Designing a minibinder against Sphingomonas Hsp15

The target is the ribosome-associated heat shock protein Hsp15 from Sphingomonas, or possibly one domain of it.

Target sequence: MAEATMRLDRFLWFARLAKTRTVAQELAATGRLRCDGRLVEKAAAAIRVGNVLTFAAHGRVRTVRVDALPPRRGPAPEARACYTDLTVGTEAPQVANVSQQDPID

Starting binder sequence: QYNEWEDLFTAEELRIFERMMDRMDDEIYERNADELERMYREYFRRIDEAESEEERERIENEMEDRMFEIYDPPMEEEIRRERAEARRKRQ

A model of the two together, with the target as the first chain:
């Protein structure tokens, strides 16, 4: 009964949550990311589907749930399929000026 | 006076920068798609044929290094350029 796992830094890079491999390694290694509420201090920490990652990037906190482990850094749809964004206030832009928000004019 | 580099950008500028980086990720993939997809097929075959976890990890690390050579140089150059432009505007 093997649980599929992946290195945290690799996940961040393959899922396009970090734009370069160096940034991914820094996020995972510098004590700026929690996995399921626990601070992660090693870039090689193993993660798996269902883990919730919370990290600070560009002046705000992001929270994502791991939905799949990407086998490579592929196109954007493949990357986005690997997580669900749970960050408060960053839900799908249904609150950000879609046509439904202007009901009359 | 505290001068974090985050203070060089508004929240909107950061979102614009992030969207530009996303487009650049897509462009790097598109420009190199034939090479990347051939590379992935060969590495995935080798991973599937690996007889130990150690061999599999070695092959995965090798693939990651090949991906790095394609993706990171142009991305790092663009990040450097944007930071230089931001500093010029603020000085």

All structures and effects described here come from computation, and none was measured by experiment.

Step 1. The starting design is the first template, the design that a variant is made from and compared with. What does F44Y+M75E do to it? Binder Phe44, in helix 2, packs against target Pro71 and Arg72, while Met75, in helix 3, grazes target Lys19 and Thr20.

Result: The variant is a poorer predicted binder and is dropped. Tyr44 hydrogen-bonds to the backbone of target Pro71 but leaves Arg72, and Glu75 makes no lasting contact. The binder shifts, losing several interactions along target Lys19 to Arg21, which probably outweighs the new bond.

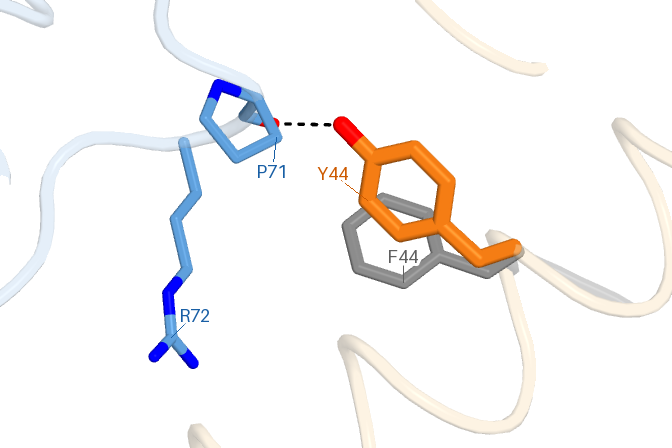
F44Y beside target Pro71 and Arg72; in all close-ups the old side chain is gray, the new one orange and the target's residues blue. Dashes in these pictures mark polar contacts in a single prediction; the discussion ignores those that don't recur across predictions.

Step 2. How does E6D+D65N+D72V fare? Binder Glu6, in helix 1, touches target His58 and hydrogen-bonds to the Gly59 backbone. In helix 3, Asp65 forms a salt bridge with target Arg21, and Asp72 bonds to that arginine's backbone and touches Thr20.

Result: The set is computed to be strongly unfavorable, so the template stays. Asp6 hardly reaches the target, Asn65 loses the salt bridge, and Val72 packs on target Trp13 and Thr20 but has no hydrogen-bonding side chain. Losing these polar links together is the likely cost.

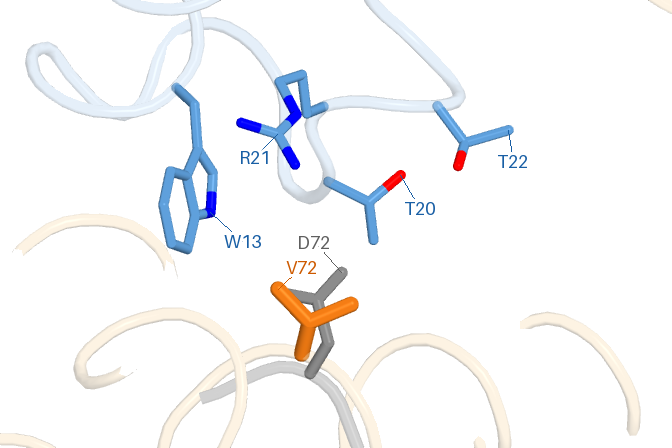
D72V with target Trp13, Thr20, Arg21 and Thr22.

Step 3. What follows from L14W+M67Q? Binder Leu14, in helix 2, rests on target His58, and Met67, in helix 3, lies against target Trp13, Phe14, Arg72 and Arg73.

Result: This is a better predicted binder and becomes the template. Trp14 offers target His58 a broad ring, while Gln67 keeps most of the methionine's packing and adds a hydrogen bond to the target Arg73 backbone. Either could explain the gain, which comes although binder Glu6 loses its bond to target Gly59.

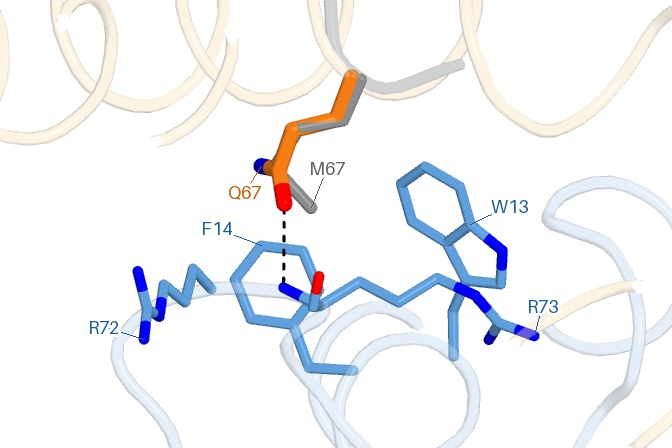
M67Q among target Trp13, Phe14, Arg72 and Arg73.

Step 4. What is the effect of E18M+E64Q? Binder Glu18, in helix 2, touches target Lys19 and hydrogen-bonds to His58. Glu64, in helix 3, forms salt bridges with target Arg10 and Arg21 and packs on Trp13.

Result: The pair is expected to hurt badly and is discarded. Met18 keeps only the contact with target Lys19. Gln64 packs widely and hydrogen-bonds to target Arg10, but forms no salt bridge. Removing two acids from a basic surface may be responsible, though their shares cannot be separated.

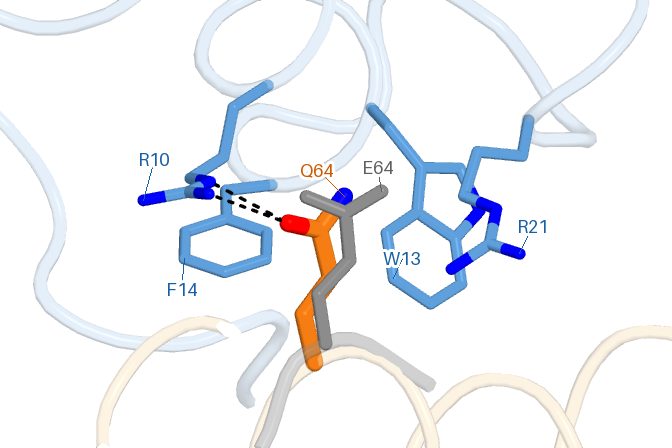
E64Q with target Arg10, Trp13, Phe14 and Arg21.

Step 5. How does helix 2 respond to R15I+D22W+D25Y? Binder Arg15 has no stable partner, Asp22 pairs with target Lys19, and Asp25 pairs with target Arg73 while touching Arg16.

Result: The variant is a far poorer predicted binder and is not kept. It has no reliable modelled placement on the target. Plausibly, two bulky rings crowd a space that suited small side chains, while also removing their salt bridges.

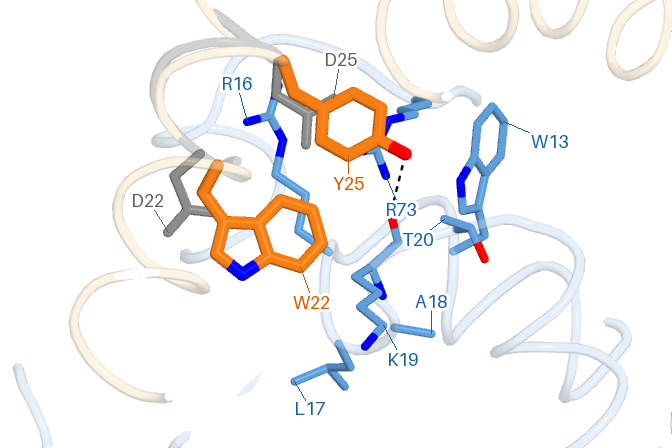
D25Y and D22W near target Trp13, Arg16, Lys19 and Arg73.

Step 6. What happens with E6A+D26Q+E76P? Binder Glu6 now only brushes target His58. Asp26, in helix 2, forms a salt bridge with target Arg16, and Glu76, in helix 3, packs against and hydrogen-bonds to target Thr20.

Result: These substitutions are computed to be very unfavorable, and the template stands. No trustworthy complex emerges. Gln26 lacks the charge for the salt bridge, and proline, having no backbone NH, may distort helix 3.

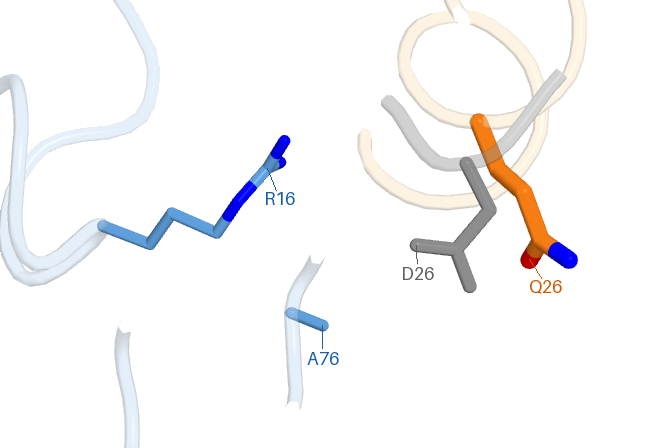
D26Q with target Arg16 and Ala76.

Step 7. Does R19Y+E37A+F68N help or hurt? In helix 2, binder Arg19 makes no consistent contact and Glu37 pairs with target Arg72. Phe68, in helix 3, lies against target Arg21.

Result: It is expected to hurt greatly and is set aside. The binder's position becomes uncertain, so the cause can only be inferred: Ala37 cannot form a salt bridge, and the short, polar Asn68 offers little packing surface.

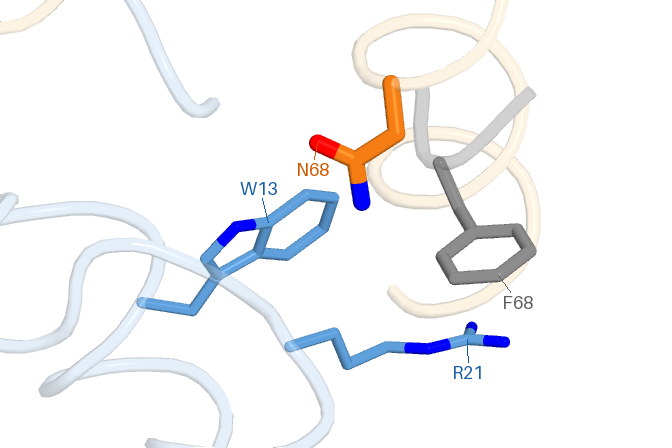
F68N, overlaid on the template's pose, with target Trp13 and Arg21.

Step 8. What does E64M+F68V do in helix 3? Binder Glu64 bridges target Arg10 and Arg21 beside Trp13, and Phe68 sits one turn along, on the same Arg21.

Result: Predicted binding is about unchanged, and the template is retained. Met64 packs on target Trp13, Phe14 and Arg21, and both Val68 and binder Tyr71 now reach target Trp13. The added nonpolar packing may offset the lost salt bridges, so an acid at position 64 is not indispensable in this combination.

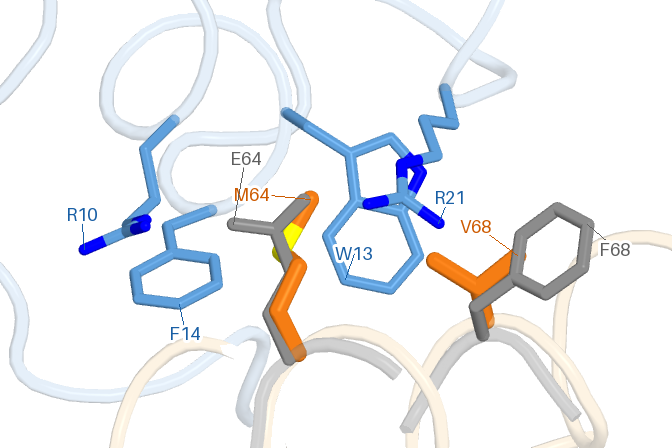
E64M and F68V with target Arg10, Trp13, Phe14 and Arg21.

Step 9. How does R19K+D26E, which preserves both charges, compare? Binder Arg19 has no regular partner, and Asp26 pairs with target Arg16.

Result: The variant is a poorer predicted binder and goes no further. Neither Lys19 nor Glu26 holds a contact, although binder Asp25 takes up a salt bridge with target Arg16. Glutamate's extra methylene probably misplaces the carboxylate, suggesting that length matters as well as charge.

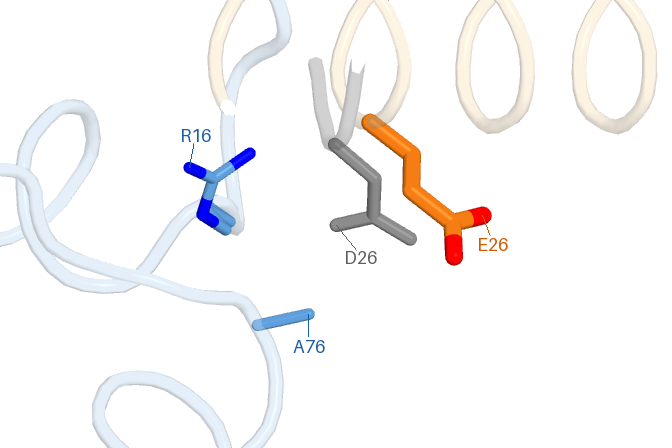
D26E with target Arg16 and Ala76.

Step 10. What comes of E60K+E64R+Q67E in helix 3? Binder Glu60 pairs with target Arg10, and Glu64 with both Arg10 and Arg21. Gln67 packs on target Trp13, Phe14 and Arg72 and bonds to the Arg73 backbone.

Result: The combination is computed to be unfavorable and is dropped. Glu67 keeps the backbone bond and adds one to target Trp13, but Lys60 loses contact and Arg64 sits close to target Arg10. Repulsion between these arginines is a likely cause, and binder Asp65 also loses its bridge to target Arg21.

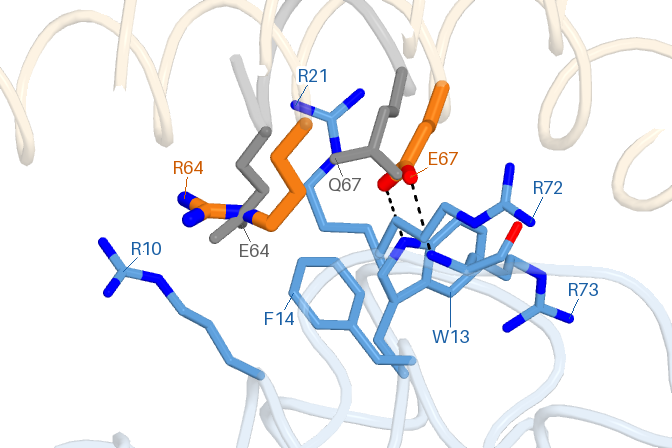
Q67E and E64R with target Arg10, Trp13, Phe14, Arg21, Arg72 and Arg73.

Step 11. What does D25T+F68V bring? Binder Asp25 touches target Arg16 and forms a salt bridge with Arg73, while Phe68 packs on target Arg21.

Result: The pair is expected to help, and this variant is the new template. Thr25 still touches target Arg16 and holds Arg73 by a hydrogen bond. Val68 packs on target Trp13 and Arg21, and binder Tyr71 and Asp72 both gain contacts with that tryptophan. The smaller valine may let helix 3 settle around the ring, though Thr25 could share the credit.

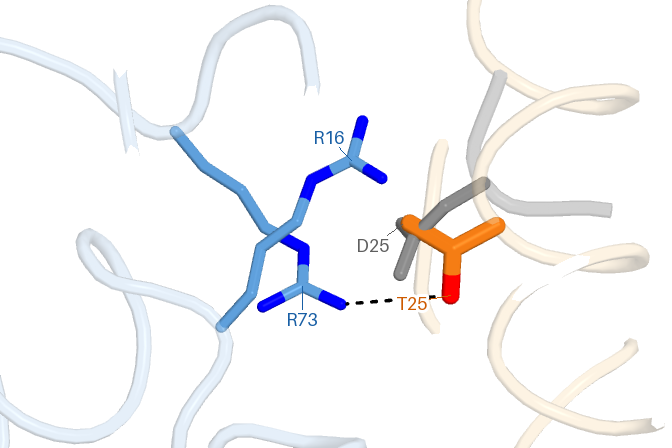
D25T with target Arg16 and Arg73.

Step 12. How does V68L+Y71W turn out? Binder Val68 contacts target Trp13 and Arg21. Tyr71, also in helix 3, packs on target Trp13 and Arg73 and bonds to the Arg73 backbone.

Result: This is a much poorer predicted binder, with no dependable docking arrangement, and the template stays. The larger Phe68 was accommodated earlier, so leucine's size alone is a weak explanation. Trp71, which adds bulk and lacks tyrosine's hydroxyl, may be the problem.

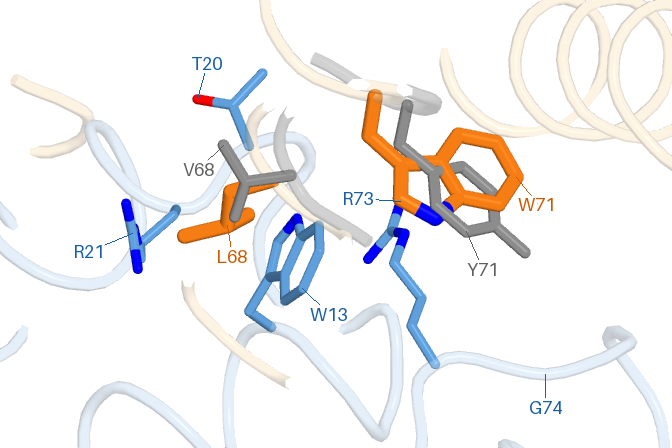
Y71W and V68L, overlaid on the template's pose, with target Trp13, Thr20, Arg21 and Arg73.

Step 13. What about A11S+V68D? Binder Ala11, in helix 2, makes no persistent contact, and Val68 lies against target Trp13 and Arg21.

Result: The pair is computed to be highly unfavorable and is not carried forward. The complex cannot be modelled with confidence. Despite the nearby arginine, a short, charged side chain probably packs badly against the target's tryptophan, and serine may also weaken helix 2.

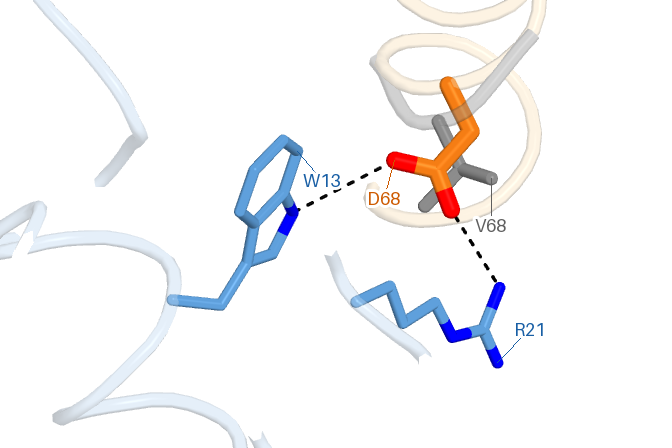
V68D with target Trp13 and Arg21.

Step 14. Where does R15L+E60R lead? Binder Arg15 is near the like-charged target Arg60, and binder Glu60 now only skims target Arg10.

Result: The substitutions are computed to be roughly neutral, leaving the template in place. Leu15 makes no lasting contact, Arg60 of the binder scarcely reaches target Arg10, and binder Glu57 pairs with that arginine. Both substituted positions appear peripheral in this template.

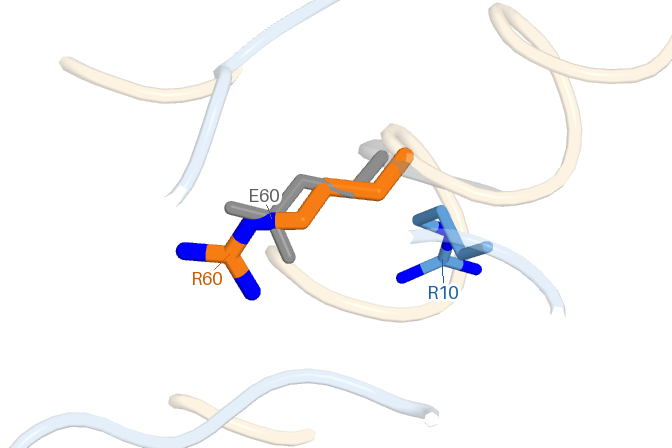
E60R with target Arg10.

Step 15. How does E18R+E64D+Y71R perform? Binder Glu18 hydrogen-bonds to target His58, Glu64 bridges target Arg10 and Arg21, and Tyr71 contacts target Trp13 and Arg73.

Result: It is expected to hurt severely and is discarded. No credible binding position is found. Two new arginines facing a basic surface may be repelled, and the shorter Asp64 may not span both of its partners.

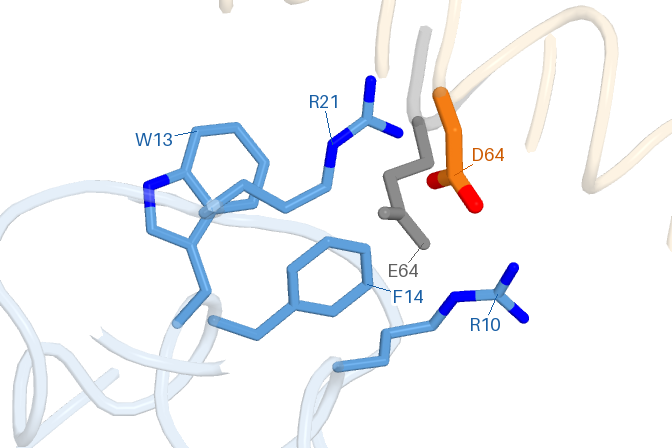
E64D, overlaid on the template's pose, with target Arg10, Trp13, Phe14 and Arg21.

Step 16. What does Q1S+Y40L+M63H change? Binder Gln1, at the N-terminus, has no steady partner. Tyr40, in helix 2, packs on target Arg72 and bonds to the Arg73 backbone, and Met63, in helix 3, grazes target Pro71.

Result: The variant is a better predicted binder and takes over as the template. Ser1 stays free, Leu40 packs on target Pro71 and Arg72, and His63 hydrogen-bonds to the Pro71 backbone. In helix 1, binder Tyr2 gains contact with target Val23, and Glu6 pairs with target Arg32. A closer fit to the Pro71 loop may contribute, but no substitution is tested alone.

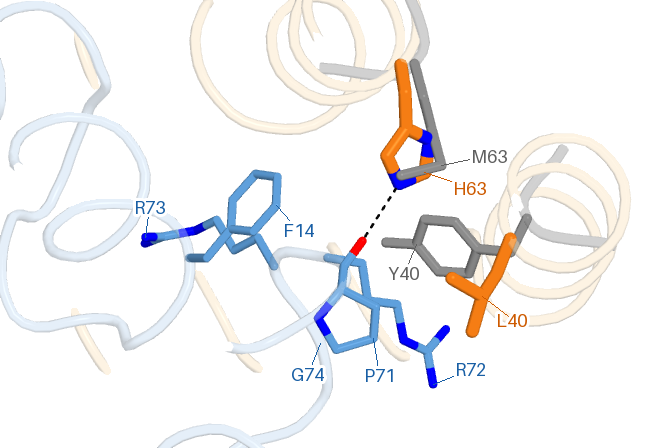
Y40L and M63H with target Phe14, Pro71, Arg72 and Arg73.

Step 17. What is the outcome of L40E+V68Q? Binder Leu40 packs on target Pro71 and Arg72, and Val68 on target Trp13 and Arg21.

Result: Predicted binding is much the same, so the template is kept. Glu40 trades the Pro71 contact for a salt bridge with target Arg72, and Gln68 preserves valine's packing partners. The new bridge may balance the loss of binder Glu6's link to target Arg32 and binder Asp72's bond to target Trp13.

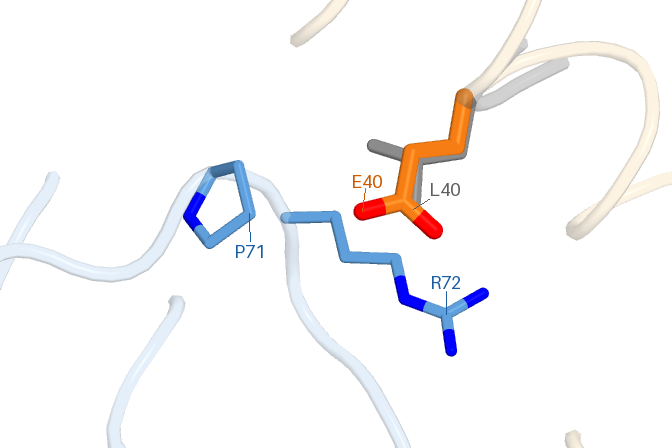
L40E with target Pro71 and Arg72.

Step 18. How does E64D+D72H compare? Binder Glu64 reaches target Arg10, Trp13 and Arg21. Asp72 touches target Thr20 and hydrogen-bonds to Trp13 and the Arg21 backbone.

Result: The pair is computed to be unfavorable and is dropped. Asp64 reaches only target Arg10, while His72 keeps the backbone bond but leaves target Trp13. Binder Met75 and Glu76 also lose contacts. A looser hold on the target's Trp13 and Arg21 is the probable reason.

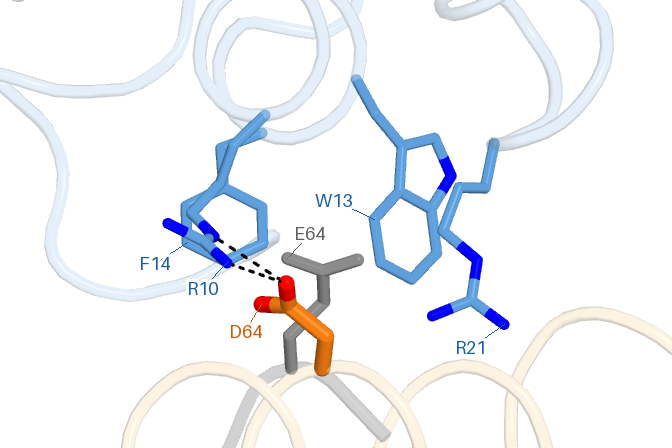
E64D with target Arg10, Trp13, Phe14 and Arg21.

Step 19. What does M21K+V68P+E76Q do? Binder Met21, in helix 2, packs on target Lys19, Val68 packs on target Trp13 and Arg21, and Glu76 hydrogen-bonds to target Thr20 and Thr22.

Result: The variant is a far poorer predicted binder, with no convincing placement, and is not kept. Proline probably disrupts helix 3 at the heart of the interface, and Lys21 would bring a like charge near target Lys19.

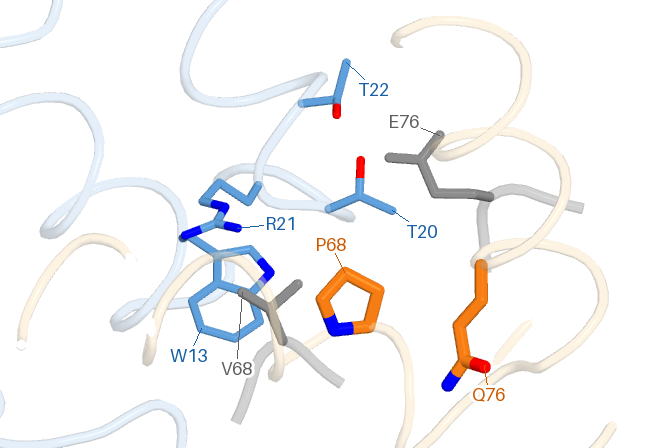
E76Q and V68P, overlaid on the template's pose, with target Trp13, Thr20, Arg21 and Thr22.

The best design overall is the template from step 16, carrying Q1S+L14W+D25T+Y40L+M63H+M67Q+F68V. It is a far better predicted binder than the starting design, and its interface is modelled with confidence.

Final binder sequence: SYNEWEDLFTAEEWRIFERMMDRMTDEIYERNADELERMLREYFRRIDEAESEEERERIENEHEDRQVEIYDPPMEEEIRRERAEARRKRQ

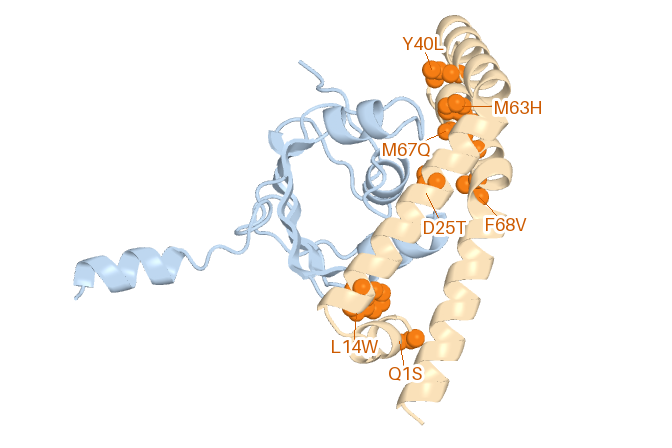
The whole final complex, with the target pale blue, the binder pale orange and side chains that differ from the start as orange spheres.

What does this target want from a binder? The predictions favor a helix 3 that fits closely around target Trp13 and Arg21. Position 64 suits a long side chain, either glutamate to bridge target Arg10 and Arg21 or perhaps methionine to pack. Position 68 suits compact valine, with glutamine tolerated. Gln67, Tyr71, Asp72 and His63 supply hydrogen bonds to the target backbone at Arg73, Arg21 and Pro71.

Around this core, the predictions favor acids facing the target's basic residues: binder Asp22 at Lys19, Asp26 at Arg16, Glu37 at Arg72 and Asp65 at Arg21. The best design also has a small polar residue at position 25, leucine at 40, tryptophan at 14 against target His58, and Glu76 bonded to target Thr20 and Thr22.

The predictions disfavor positive charge at binder positions 18, 21, 64 and 71, large rings at 22 and 25, aspartate or asparagine at 68, proline in helix 3, and changes in the length of the acids at 26 and 64. Every substitution was made alongside others, so these preferences are inferences from combinations.